The target is a DUF465 domain-containing protein from Microvirga, and the sequence used here may be just one domain of it. Its binding site lies along two helices and the short loop joining them, where a hydrophobic patch is bordered by charged and polar side chains.

Target sequence: MPKSPIAQQRHHSPGFYSTIREVLHTLGNIDFQNEFDLDRVDKGVPDEELKQYIKQQIRAAHQRKRQSYVDLLHELRKQRAHQSFAA

The starting design, a 94-residue minibinder: SLQEEIANILYNPDISMDETIEKLKELAEEAGGEFAELVAELSDLQDKAKSGEIDLKEVIKEVKKMIKRLPIDSDIAVYMALWLVKFIKEQEEQ

Every structure and every effect on binding described here was predicted by computer, not measured.

At the start, the binder's fourth and fifth helices covered the target's L50, Y53, I54 and I58, and reached G44 and P46 at one end of the site. The binder loop between those helices met the target's Q56, Q57 and R64, while Y11, on the binder's first helix, hydrogen-bonded to the target's Q33 and D37. Each step altered the best design so far, called the reference, and was compared with it. Changes always refer to binder residues.

The first step was A77->R + I88->T, both in the fifth helix, where A77 rested against the target's Q57 and I88 against its P46. Predicted affinity was lower. The variant could not be placed reliably on the target, so its contacts are unknown. Arginine may have been too large for the alanine's space, or threonine too small and polar a partner for the proline ring.

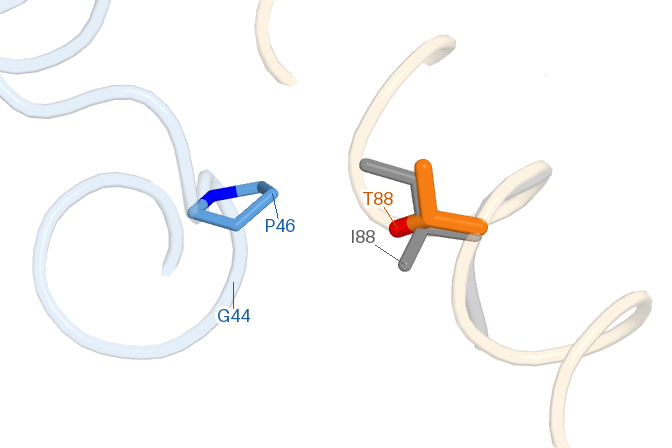
I88->T, overlaid on the reference pose near G44 and P46; in the close-ups, the old side chain is gray, the new one orange and target residues blue. These views use one predicted model apiece and draw its polar contacts as dashes; some don't hold up in repeat predictions, and the text doesn't count them.

P71->S altered a loop residue whose backbone hydrogen-bonded to the target's Q57. This was expected to hurt, and the binding geometry became uncertain. Serine can form the same backbone bond, so proline's contribution was probably its stiffness, which helps hold a loop in position.

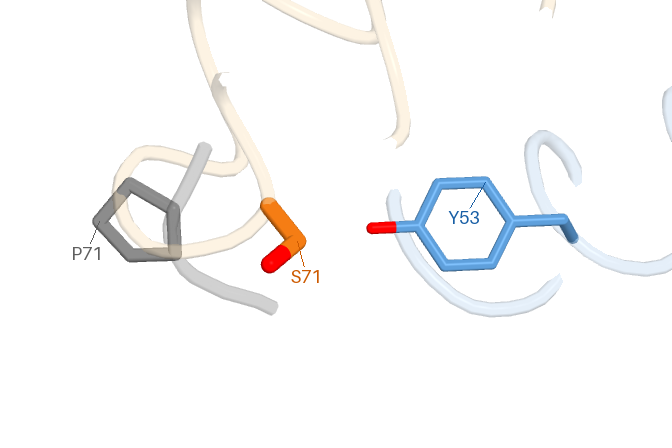
P71->S, with the target's Y53.

Next came V85->D + I88->L, at the fifth-helix positions touching the target's G44 and P46, respectively. Predicted affinity was much lower, with no dependable model of the complex. Aspartate is the likelier culprit, since pressing a charge against a glycine strips away water and offers little in return. Leucine's different shape could also have mattered.

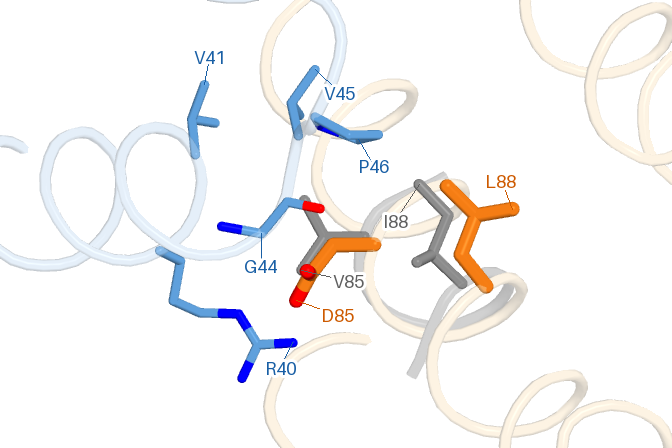
V85->D + I88->L, overlaid on the reference pose beside the target's R40, V41, G44, V45 and P46.

In the fourth helix, I67 lay against the target's Y53 and I54. In the loop, D73 formed a salt bridge with the target's R64 and backbone hydrogen bonds to Q57 and R64. Changing both, as I67->N + D73->M, was expected to hurt badly, and no clear binding mode emerged. The pair put a polar group on a hydrophobic patch and removed the charge facing an arginine, and either could account for the loss.

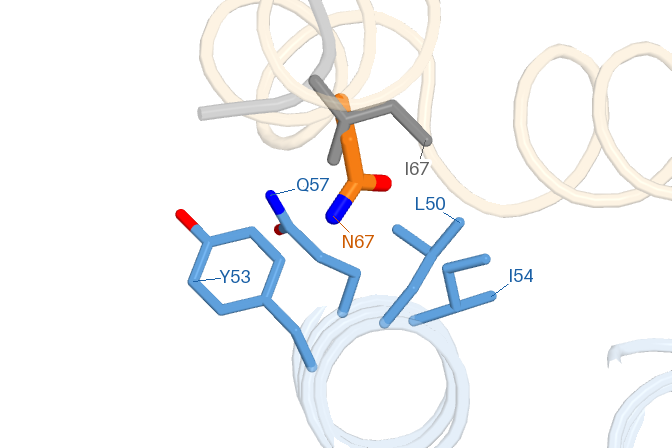
I67->N, overlaid on the reference pose among the target's L50, Y53, I54 and Q57.

K64->E + L82->F followed. K64, in the fourth helix, formed salt bridges with the target's D47 and E49 and leaned on L50, while L82, in the fifth, only grazed the target's D37. The variant had lower predicted affinity and an unresolved pose. A glutamate facing acidic residues would probably be repelled, although the effect of the phenylalanine could not be separated out.

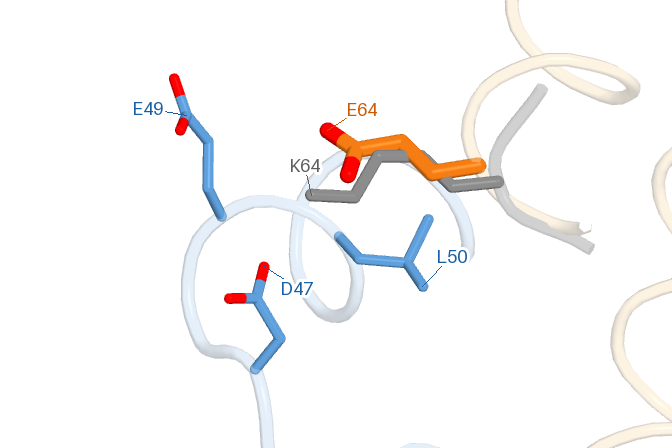
K64->E, with the target's D47, E49 and L50.

K64->L + L84->M changed the same lysine, along with a fifth-helix leucine that just brushed the target's L50. This pair was expected to hurt, and its placement was also unclear. Leucine could in principle keep the contact with L50, but it cannot form salt bridges. Both replacements of K64 gave up the positive charge, which suggests that the charge mattered, though neither was tested alone.

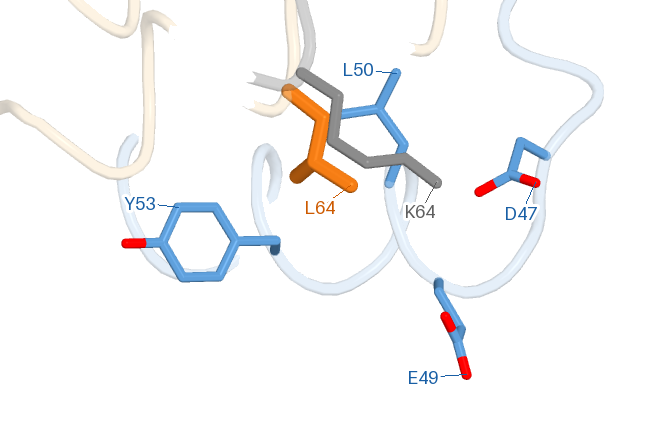
K64->L, with the target's D47, E49, L50 and Y53.

V85->I added a single carbon to the side chain sitting against the target's G44. Predicted affinity was higher, and this design became the reference. I85 touched the target's R40, V41 and V45 as well as G44, and the binder's I60 gained contact with the target's D47. Glycine has no side chain and so leaves a hollow on a helix surface, which isoleucine seems to have filled better than valine.

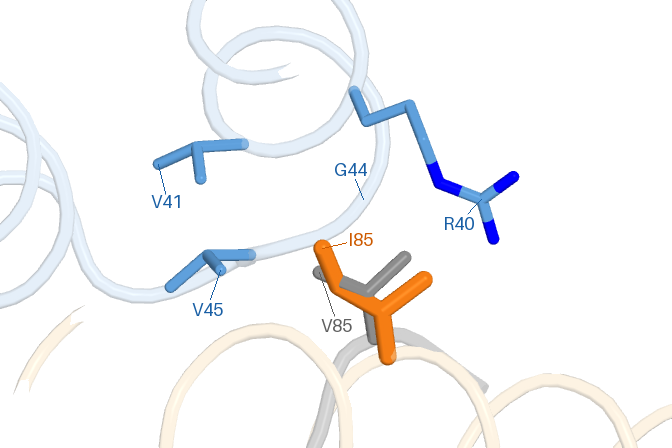
V85->I, with the target's R40, V41, G44 and V45.

The next step, I85->V + K89->R, shortened that side chain again and replaced a lysine one turn along the helix that had no lasting contact with the target. The combination was expected to hurt. V85 reached only the target's R40 and G44, and the contact between the binder's I60 and the target's D47 disappeared, though I72 in the binder loop now touched Q57. The smaller valine probably explained at least part of the loss, as the previous step suggested. R89 also sat near the target's R40, where the like charges may have repelled.

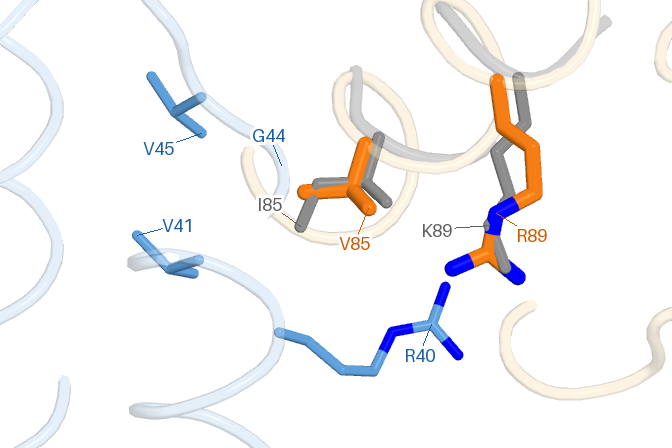
I85->V + K89->R, with the target's R40, V41, G44 and V45.

S74->R + L84->Y enlarged two residues that made only glancing contact: S74, in the loop, with the target's A61, and L84 with its V45 and L50. Predicted affinity was far lower, and no trustworthy pose was found. Light contact does not guarantee spare room, and either large side chain may have been crowded. The arginine also brought positive charge toward the target's R64 and K65.

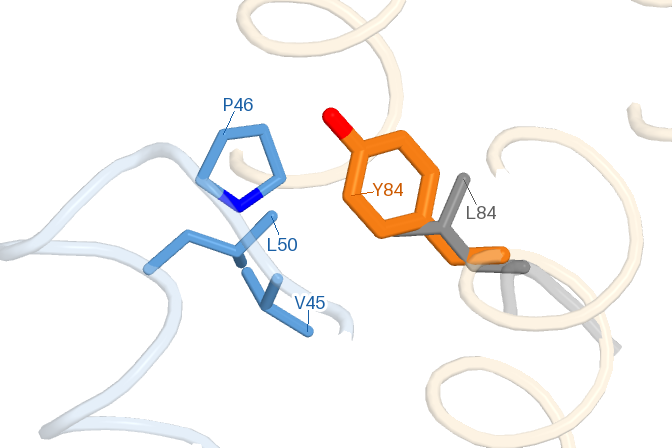
L84->Y, with the target's V45, P46 and L50.

I72->M changed the loop residue resting against the target's Q56. It was expected to hurt, and the complex could not be modelled with confidence. Both side chains are hydrophobic, so shape may have been the issue: branched isoleucine could steady the loop better than flexible methionine.

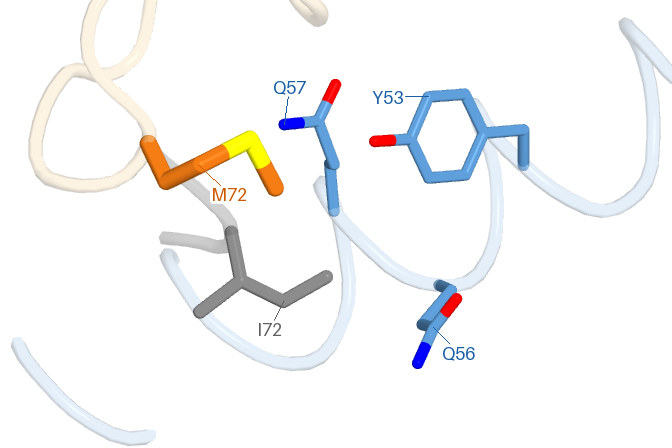
I72->M, overlaid on the reference pose near the target's Y53, Q56 and Q57.

In the fourth helix, K68 paired its charge with the target's E49 and lay along Y53. With K68->W, predicted affinity was lower and the binder's position was uncertain. Tryptophan might seem a good neighbor for a tyrosine, but it is bulky and cannot form the salt bridge. Lysine probably suited this spot by offering both a hydrocarbon stem and a charged tip.

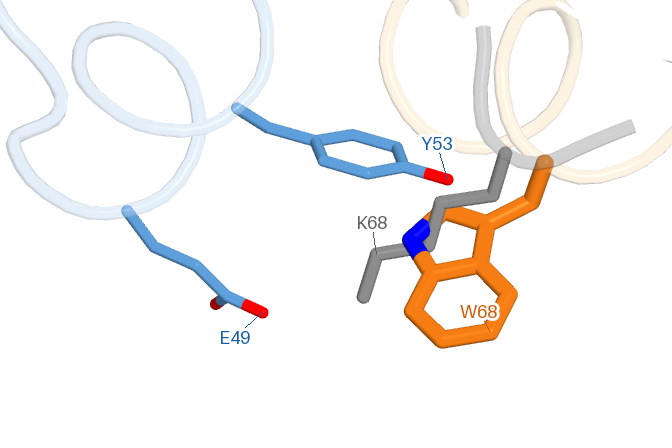
K68->W, overlaid on the reference pose beside the target's E49 and Y53.

L82->Y was made where leucine only skimmed the target's D37 and R40. This change was expected to help a great deal, and it joined I85 in the reference. Y82 settled against both residues and hydrogen-bonded to D37. Elsewhere, the binder's V63 gained contact with the target's L50, and its V78 with D37. The ring probably supplied a broad contact surface while the hydroxyl satisfied the aspartate. The earlier phenylalanine had come with K64->E, so it could not show how much the hydroxyl itself was worth.

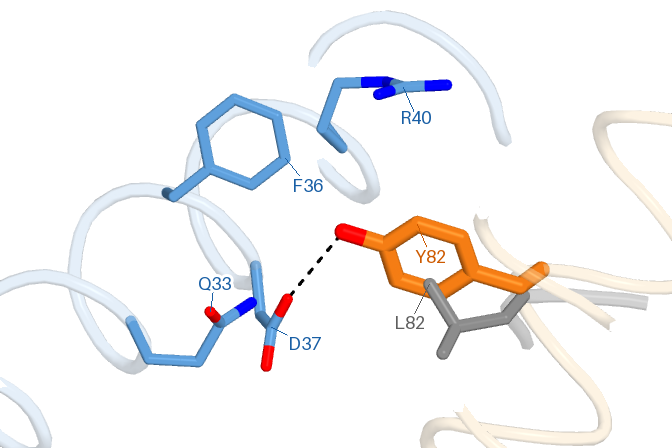
L82->Y, with the target's Q33, F36, D37 and R40.

Y79->L replaced a fifth-helix residue that had no steady contact with the target. Predicted affinity was lower. The leucine did not engage the target either, so the contacts do not explain the result. The tyrosine may have supported the binder's own fold.

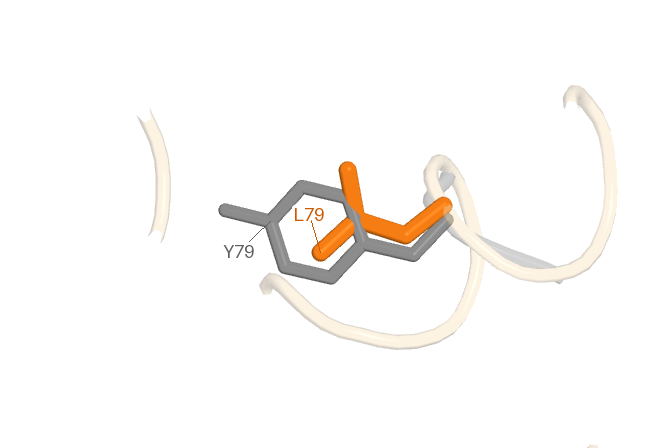
Y79->L, with no target residue close enough to be drawn.

I67->L swapped the isoleucine against the target's Y53 and I54 for its isomer. Predicted affinity was about the same, and the reference kept isoleucine. L67 held both contacts and added a backbone hydrogen bond to the target's Q57, which the binder's I72 also touched. Meanwhile, K68 lost its salt bridge to the target's E49, and K64 no longer packed against D47. These gains and losses may have cancelled out.

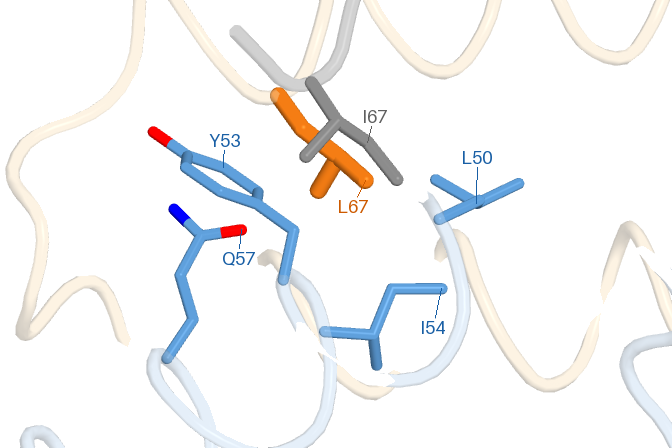
I67->L, with the target's L50, Y53, I54 and Q57.

Q3->E + A7->R altered the first helix, where Q3 lightly touched the target's K65 and A7 made no regular contact. The pair was expected to help, and both changes were carried forward. E3 formed a salt bridge with K65, while R7 lay against the target's Q33 and formed a salt bridge with D37. The backbone of the binder's I67 also gained a hydrogen bond to the target's Q57. Each new charge met an opposite one, a plausible source of the gain, though their separate shares are unknown.

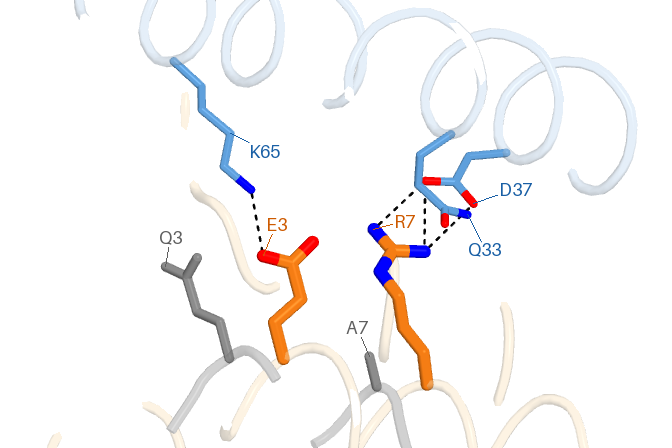
Q3->E + A7->R, with the target's Q33, D37 and K65.

L27->I + V78->P combined a second-helix position that lacked steady target contact with a fifth-helix valine touching the target's D37 and I58. Predicted affinity was much lower, and the variant had no well-defined pose. Proline lacks the backbone NH used in helical hydrogen bonds and may have distorted this contact helix. An effect of I27 on the fold could not be excluded.

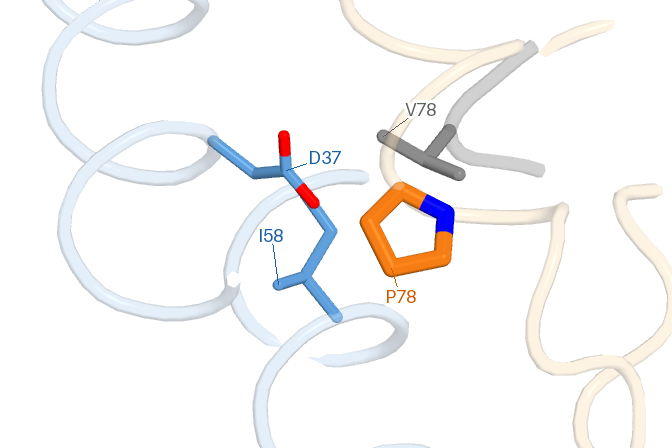
V78->P, overlaid on the reference pose near the target's D37 and I58.

L70->I changed a loop residue in faint contact with the target's Q57. It was expected to hurt. I70 only grazed Y53 and Q57, and its neighbors lost ground: I67 gave up its backbone bond to the target's Q57, K68 its contact with Y53, and D73 its packing against R64. Branching closer to the backbone may have nudged the loop out of position.

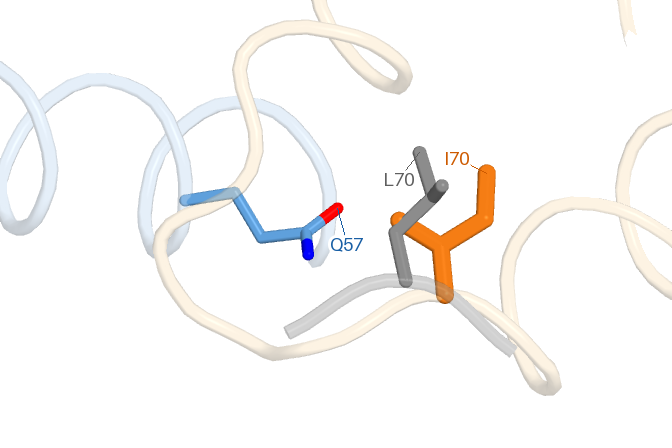
L70->I, with the target's Q57.

The best design overall carried Q3->E + A7->R + L82->Y + V85->I. Its predicted affinity was much higher than that of the starting design, and its interface was modelled with confidence.

Final sequence: SLEEEIRNILYNPDISMDETIEKLKELAEEAGGEFAELVAELSDLQDKAKSGEIDLKEVIKEVKKMIKRLPIDSDIAVYMAYWLIKFIKEQEEQ

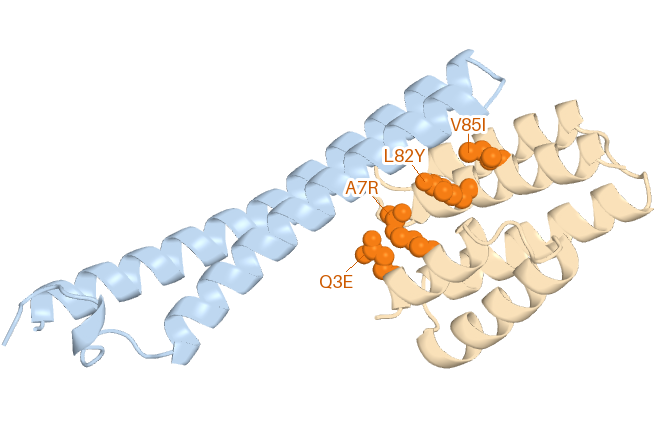
The final complex, with the target pale blue, the binder pale orange and the side chains that differ from the start shown as orange spheres.

For this target, the predictions favored a hydrophobic center surrounded by well-matched polar groups. Isoleucine or leucine at binder position 67 covered the target's Y53 and I54, flanked in the model by V63, V78 and A81, with I88 against the target's P46. The clearest individual gains came from tyrosine at 82, which hydrogen-bonded to the target's D37 and lay against R40, and from isoleucine at 85, over G44.

Around that center, the favored design placed lysines at 64 and 68 opposite the target's D47 and E49, aspartates at 73 and 75 opposite R64, and glutamate at 3 opposite K65. Its R7 and Y11 both engaged the target's Q33 and D37. The predictions also preferred keeping L70, P71 and I72 in the loop, and Y79 despite its lack of steady target contact.

They argued against replacing K68 with a bulky aromatic residue. On the weaker evidence of paired changes, they also disfavored removing the charge at 64 or 73, polar residues at 67, 85 or 88, large side chains at 74, 77 or 84, extra reach for a positive charge near the target's R40, and proline at 78.